User: The target is a bacterial DUF2958 domain-containing protein.

Target sequence: MKLLTKEILEKLPPLYSQENEKDPMVICKFFYPDFSWTWYAIEFDGKDTFFGLVDGDEEELGYFTLSELQSNRGKLGLPIERDRFFTPRRLSETKKA

Starting minibinder: SLEKYRERFKSLKKEMMSYLNEEAKKSKNKKLLNEAIEDFDEWYDWMADHAMKELEKLEDEKERDALFEAFVEVLEKRFNYILSVILANQ

Backbone model:
Amino acid sequence: MKLLTKEILEKLPPLYSQENEKDPMVICKFFYPDFSWTWYAIEFDGKDTFFGLVDGDEEELGYFTLSELQSNRGKLGLPIERDRFFTPRRLSETKKA
Amino acid sequence: SLEKYRERFKSLKKEMMSYLNEEAKKSKNKKLLNEAIEDFDEWYDWMADHAMKELEKLEDEKERDALFEAFVEVLEKRFNYILSVILANQ
């Protein structure tokens, strides 16, 4: 599965573009099918670096890379996927169900 | 034998699909939910076939059973996610 499509790339704003937003828009979600970590992408530099919410052992805002997402594998060796049913929403609205 | 795992994947799929289709009947947005269920249907078959290939690589029944249960967890995670999409659109 491609982690980035032309549509997603067009929606992702550049790094720091939402720095004055208290509740920025999250554009897409990446996840392991076979592990618990999730990434919510807010901004992208057009090359490799995302800014967003990393929901691993703890939830933290930070930076992660497309290269890392593409190379990482879960406990069954499955690649990270992009959530096809995720729609852009405010960061405060990304809570797990 | 490997056939017991194939039968269990098939049986599990029937249960999951029945549940998803029944819940989707309660929804206003049938087009979105039909697409989500079709996506799950296709993904399940692909994942089950992949799992069977990985199970074939093992010879020990205890190792196969453990790997099978790990794949069941993957299938259940995706099922629960698709179900959450359906429930959010009721």

Expert: The structures and changes in binding described here are all predictions, not measurements.

User: What happens if the binder takes p.Glu73Val and p.Val74Phe together?

Expert: Both sit in helix 3, where Glu73 forms a salt bridge with target Lys75 and Val74 rests against target Pro33, Asp34 and Leu78. This design is predicted to bind much more weakly than the start, which remains the current lead. The binder cannot be placed reliably, so its new contacts are unknown. Phenylalanine may be too bulky for the valine's space, but its effect cannot be separated from the loss of the charge.

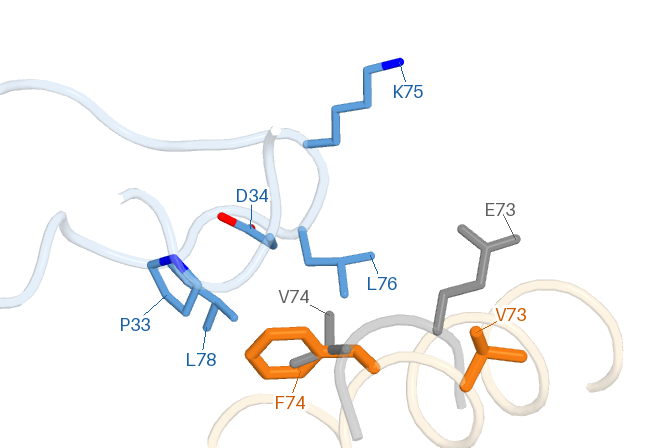
Binder p.Val74Phe and p.Glu73Val, with old side chains gray, new ones orange, and target Pro33, Asp34, Lys75, Leu76 and Leu78 blue. In every panel, a dashed line is a polar contact in that particular model; a bond that most other predictions lack is treated as absent in the text.

User: What about p.Ala36Gly with p.Tyr81Phe?

Expert: Binder Ala36, in helix 2, touches target Phe85. Binder Tyr81, in helix 3, lies against target Asp83 and Phe85 and hydrogen-bonds to the aspartate. The modelled interaction gets weaker, and the pair is dropped. Phe81 keeps only the contact with target Phe85, which Gly36 hardly reaches. Losing the hold on target Asp83 could be responsible, as could glycine's tendency to loosen a helix.

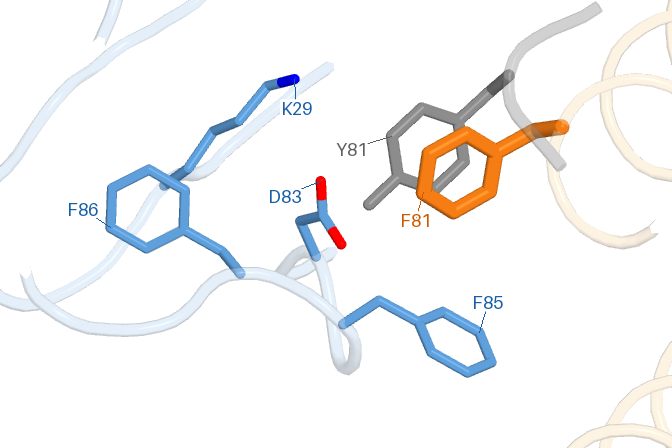
Binder p.Tyr81Phe with target Lys29, Asp83, Phe85 and Phe86.

User: How does p.Arg78Asn fare?

Expert: Arg78, in binder helix 3, leans on target Phe31 and forms a salt bridge with target Glu81. The substitution is predicted to be deleterious, so the arginine stays. Asn78 makes no lasting contact with the target, probably because it is too short, and it has no charge to pair with the glutamate. Binder Trp43, Trp46 and His50 gain contacts, but these apparently do not compensate.

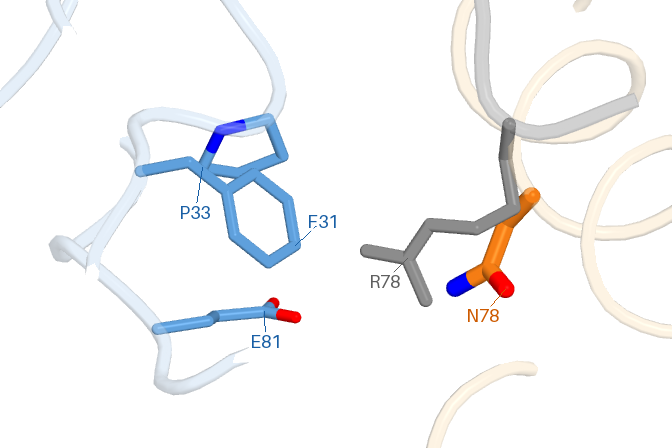
Binder p.Arg78Asn with target Phe31, Pro33 and Glu81.

User: And p.Met47Val?

Expert: Met47, in binder helix 2, touches target Leu78. The design is predicted to bind more tightly and becomes the current lead. Val47 has no consistent contact in this model, but binder Trp46 now meets target Leu78 and Pro79, and binder Trp43 hydrogen-bonds to target Glu81. A shorter side chain may let these neighbours settle against the target. Similar contacts appear with p.Arg78Asn, however, so they do not guarantee a gain.

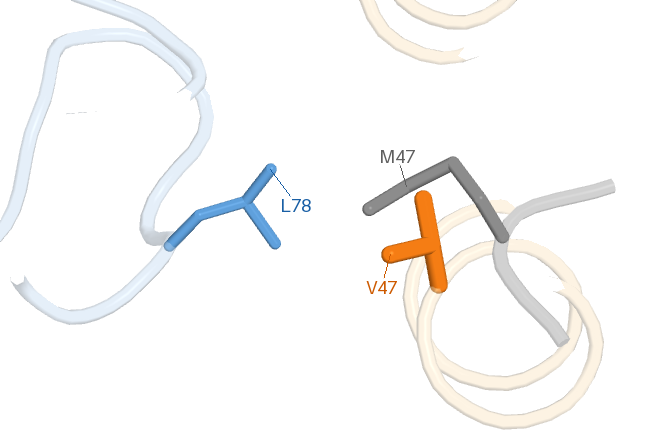
Binder p.Met47Val with target Leu78.

User: With Val47 in place, what do p.Trp46Phe and p.Val85Ile do?

Expert: Binder Trp46, in helix 2, covers target Leu78 and Pro79, while binder Val85, in helix 3, touches target Phe85. The modelled interaction gets stronger, and both substitutions join the current lead. Phe46 lies against target Pro79, Ile85 stays on target Phe85, and binder Leu32 now reaches that ring too. Isoleucine's extra carbon may fill out this hydrophobic cluster, or the smaller ring may fit better at 46; neither substitution can be credited alone.

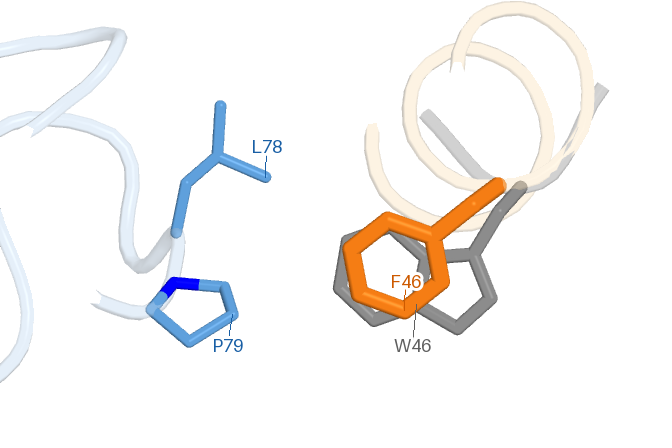
Binder p.Trp46Phe with target Leu78 and Pro79.

User: What if that ring gains a hydroxyl, with p.Phe46Tyr?

Expert: Binder Phe46 rests on target Pro79. The substitution is predicted to be neutral, and the current lead keeps phenylalanine. Tyr46 makes the same contact, suggesting that the ring does the work and the hydroxyl adds little.

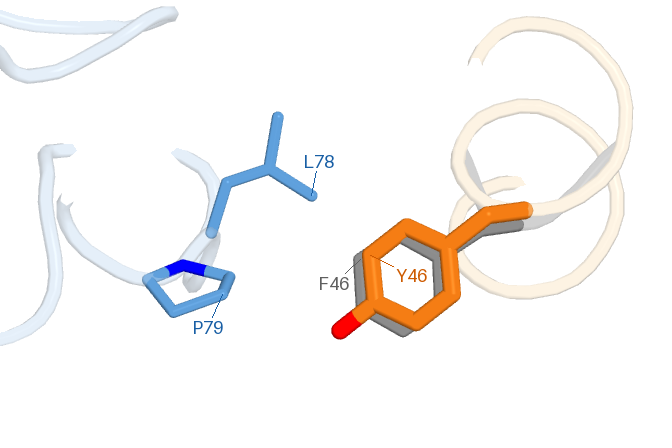
Binder p.Phe46Tyr with target Leu78 and Pro79.

User: How does p.Tyr81Trp compare with the current lead?

Expert: Binder Tyr81 touches target Asp83 and Phe85, with a hydrogen bond to the former. Predicted binding is about the same, so tyrosine stays. Trp81 lacks the hydrogen bond but still lies against both residues, and it reaches target Phe31 as binder Arg78 loses touch with it. The broader ring may make up in surface contact for what it gives up in hydrogen bonding.

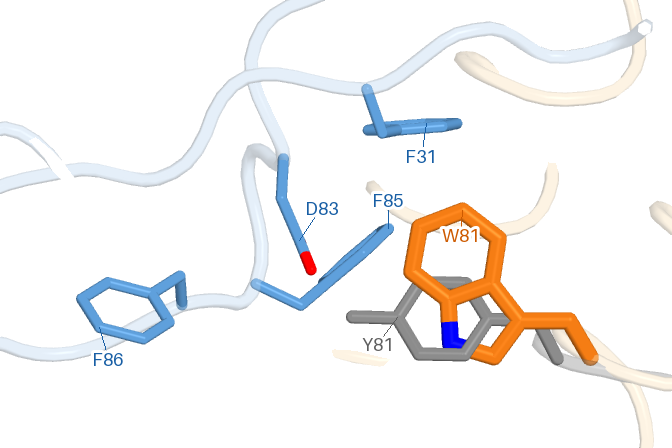
Binder p.Tyr81Trp with target Phe31, Asp83, Phe85 and Phe86.

User: What comes of combining p.Ala36Ile and p.Arg78Phe?

Expert: Binder Ala36 sits against target Phe85, and binder Arg78 touches target Phe31 while pairing with Glu81. This design is predicted to bind more weakly and is set aside. Ile36 and Phe78 keep the respective ring contacts, but the salt bridge is gone and binder Leu32 leaves target Phe85. The missing charge is a plausible cause, as with Asn78, though crowding by isoleucine may contribute.

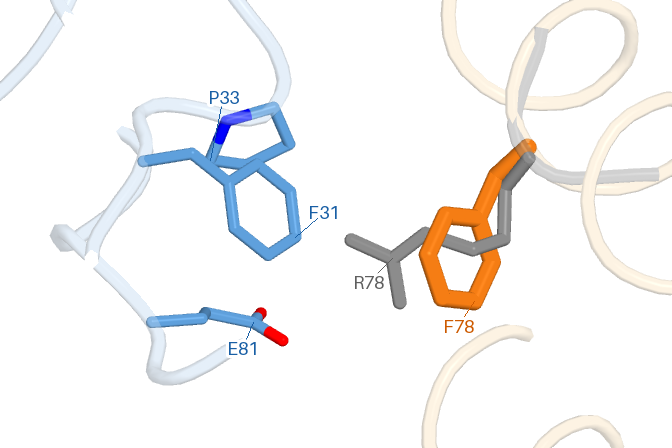
Binder p.Arg78Phe with target Phe31, Pro33 and Glu81.

User: And p.Ala36Val with p.Ile85Arg?

Expert: Binder Ala36 and Ile85 both touch target Phe85. The pair is predicted to be deleterious and is not kept. Both new side chains still reach that ring, and binder Trp43 gains packing against target Glu81, but binder Leu32 again loses its contact. A branched residue at 36 may displace it, or arginine's charge may suit the hydrophobic cluster poorly.

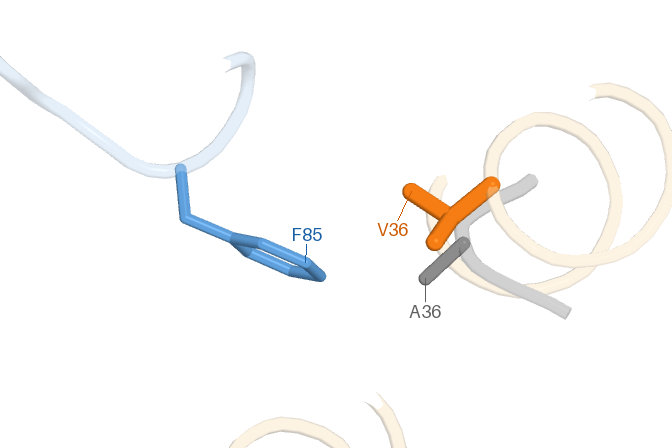
Binder p.Ala36Val with target Phe85.

User: What does p.Leu67Val do?

Expert: Leu67, in binder helix 3, only grazes target Leu76. The modelled interaction is essentially unchanged, and the current lead stands. Val67 makes no stable contact with the target, and so marginal a touch probably contributes little anyway.

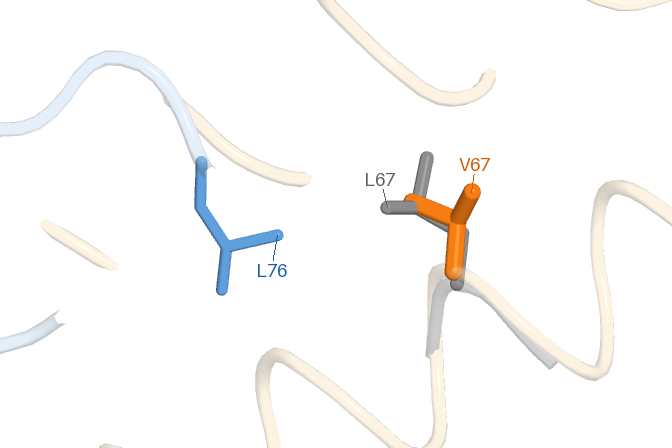
Binder p.Leu67Val with target Leu76.

User: How about p.His50Ser together with p.Tyr81Asn?

Expert: His50, in binder helix 2, hydrogen-bonds to the backbone of target Leu76 and lies along Gly77 and Leu78 in the same loop. Binder Tyr81 engages target Asp83 and Phe85. The modelled interaction gets weaker, so neither substitution is carried forward. Ser50 just brushes target Leu78, Asn81 has no consistent partner, and binder Leu32 comes off target Phe85. Small polar side chains probably cannot span the gaps that the rings fill, though each position's share is unknown.

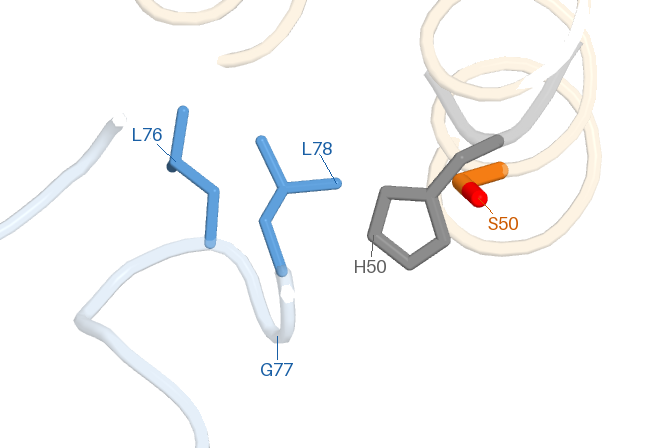
Binder p.His50Ser with target Leu76, Gly77 and Leu78.

User: What is the prediction for p.Trp43Phe?

Expert: Trp43, in binder helix 2, donates a hydrogen bond to target Glu81. The substitution is predicted to be beneficial, and this design becomes the current lead. Phe43 gives up that bond and nestles against target Pro33 and Glu81. Binder Asp39 also gains contact with target Phe85, while binder Arg78 leaves target Phe31. The fit of a compact, nonpolar ring seems to be worth more here than the hydrogen bond.

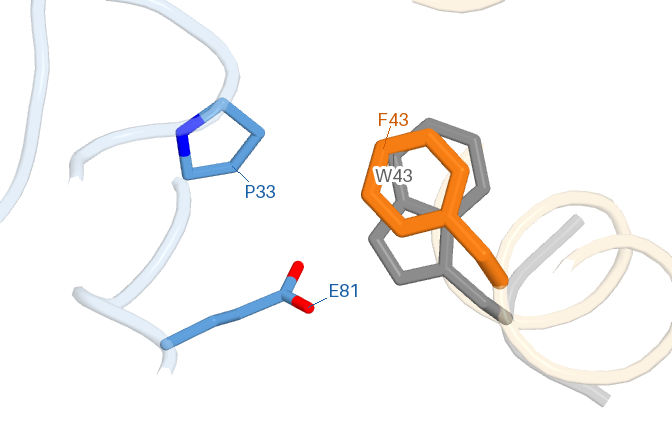
Binder p.Trp43Phe with target Pro33 and Glu81.

User: On that background, what about p.Ile37Val and p.Lys62Gly?

Expert: Neither binder Ile37, in helix 2, nor Lys62, in helix 3, is in regular contact with the target. The pair is predicted to be neutral and is not adopted. The new residues also stay off the interface, which probably explains the tolerance.

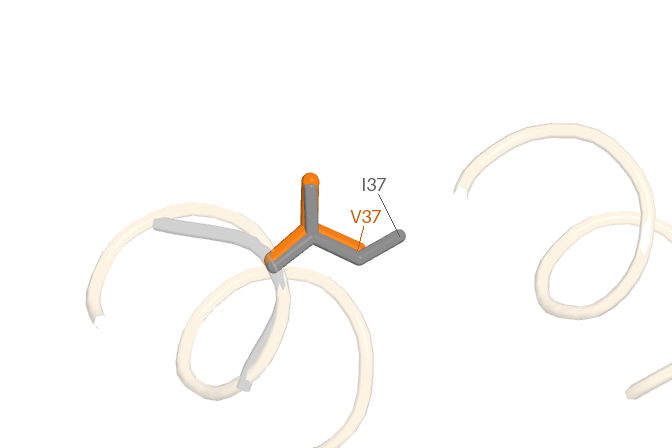
Binder p.Ile37Val, with no target residue near enough to be drawn.

User: And p.Leu32Met?

Expert: Leu32, in binder helix 2, touches target Phe85. The design is predicted to bind about as tightly as the current lead, which keeps leucine. Met32 does not maintain the contact, and binder Asp39 loses its packing against target Arg84. The leucine's contact therefore looks dispensable, so its loss alone is unlikely to explain the earlier drops in predicted binding.

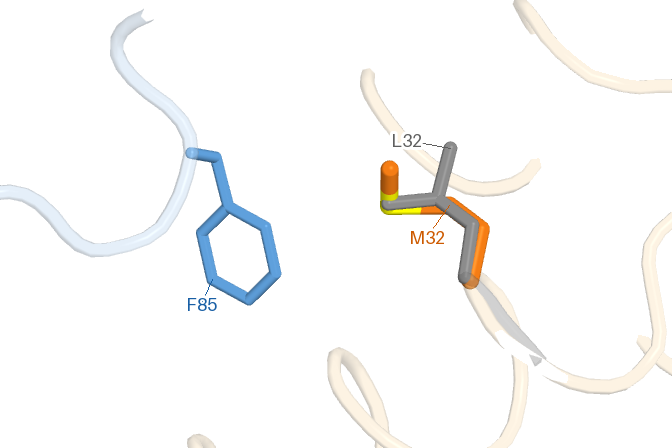
Binder p.Leu32Met with target Phe85.

User: What happens with p.Phe43Tyr?

Expert: Binder Phe43 lies against target Pro33 and Glu81. The modelled interaction gets much weaker, and phenylalanine stays. Tyr43 still touches target Glu81 and hydrogen-bonds to it, but loses Pro33, while binder Val74 gains contact with target Leu78. Accommodating the hydroxyl may pull the ring off the proline. Trp43 also has the hydrogen bond without the proline contact, though, and the contacts do not fully explain so large a drop.

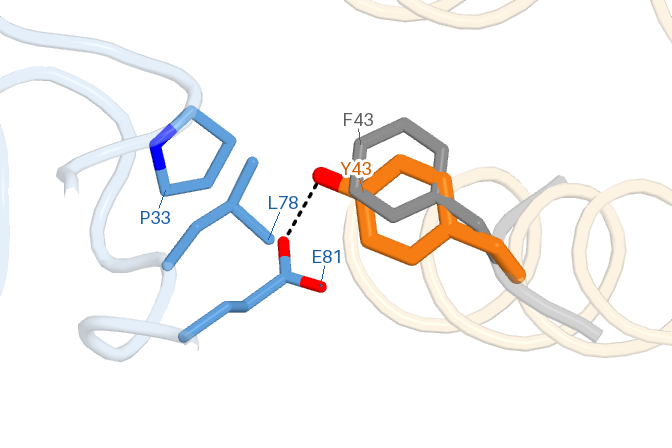
Binder p.Phe43Tyr with target Pro33, Leu78 and Glu81.

User: How does p.Glu42Leu do?

Expert: Glu42, in binder helix 2, forms a salt bridge with target Arg84. Predicted binding hardly changes, and the current lead is retained. Leu42 finds no lasting partner on the target. The bridge may be expendable because binder Asp39 can pair with the same arginine.

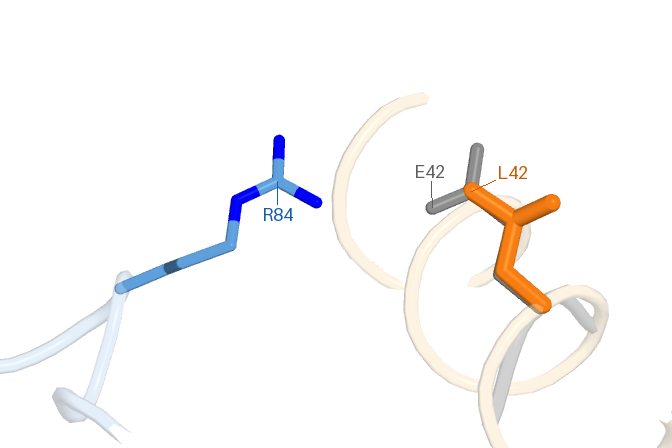
Binder p.Glu42Leu with target Arg84.

User: What about p.Val74Trp with p.Lys77Val?

Expert: In binder helix 3, Val74 fits against target Pro33 and Asp34, and Lys77 skims target Pro33 and Phe35. This design is predicted to bind much more weakly and is dropped. Trp74 touches target Asp34, Phe35 and Leu76 but no longer Pro33, and Val77 does not engage the target. Together with the Phe74 design, this suggests that a large ring fits poorly at 74, although both designs carry a second substitution.

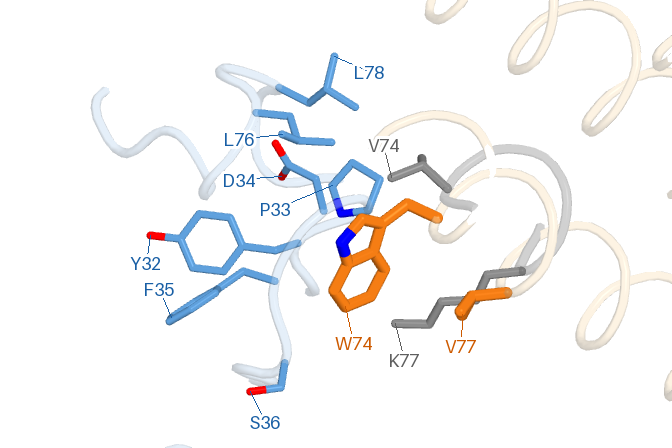
Binder p.Val74Trp and p.Lys77Val with target residues including Pro33, Asp34, Phe35 and Leu76.

User: And p.Arg78Ser?

Expert: In the current lead, binder Arg78 forms its salt bridge with target Glu81. The substitution is predicted to be deleterious, so arginine is kept. Ser78 makes no persistent contact. Asparagine, phenylalanine and serine all remove this bridge, and each appears in a design with weaker predicted binding, which points to the charge pair as the useful feature.

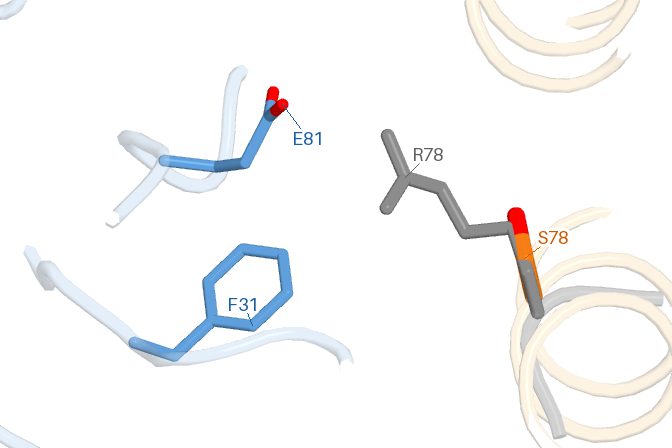
Binder p.Arg78Ser with target Phe31 and Glu81.

User: Which design is best overall?

Expert: It is the one carrying p.Trp43Phe, p.Trp46Phe, p.Met47Val and p.Val85Ile. It is predicted to bind much more tightly than the start, and its interface is modelled with confidence.

Its sequence: SLEKYRERFKSLKKEMMSYLNEEAKKSKNKKLLNEAIEDFDEFYDFVADHAMKELEKLEDEKERDALFEAFVEVLEKRFNYILSIILANQ

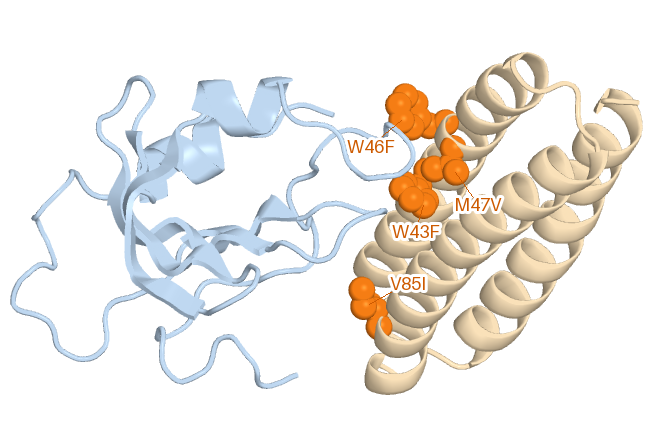
The whole complex, with the target pale blue, the binder pale orange and the side chains that differ from the start as orange spheres.

User: What does this target want from a binder?

Expert: The predictions favor closely fitting, largely nonpolar side chains on helices 2 and 3, set against a site made mostly of loops. In binder helix 2, that means phenylalanine at 43 against target Pro33 and Glu81, and phenylalanine or tyrosine at 46 over target Pro79. Valine is preferred to methionine at 47, and in the best design it touches target Leu78. Binder His50 holds the backbone of that loop, while binder Ala70 and Phe71, which are not varied, meet target Leu76.

In binder helix 3, the predictions favor a compact valine at 74, arginine at 78 to pair with target Glu81, and tyrosine or tryptophan at 81 to span target Asp83 and Phe85. Binder Ala36, Ile82 and Ile85 give target Phe85 a hydrophobic surround. The evidence for binder positions 36, 50, 74 and 85 comes only from paired substitutions, while 32, 37, 42, 62 and 67 tolerate the changes tried.

The predictions most clearly disfavor tyrosine at binder position 43 and loss of the arginine at 78. With less certainty, they also argue against large rings at 74, glycine or branched residues at 36, small polar residues at 50 and 81, and arginine at 85.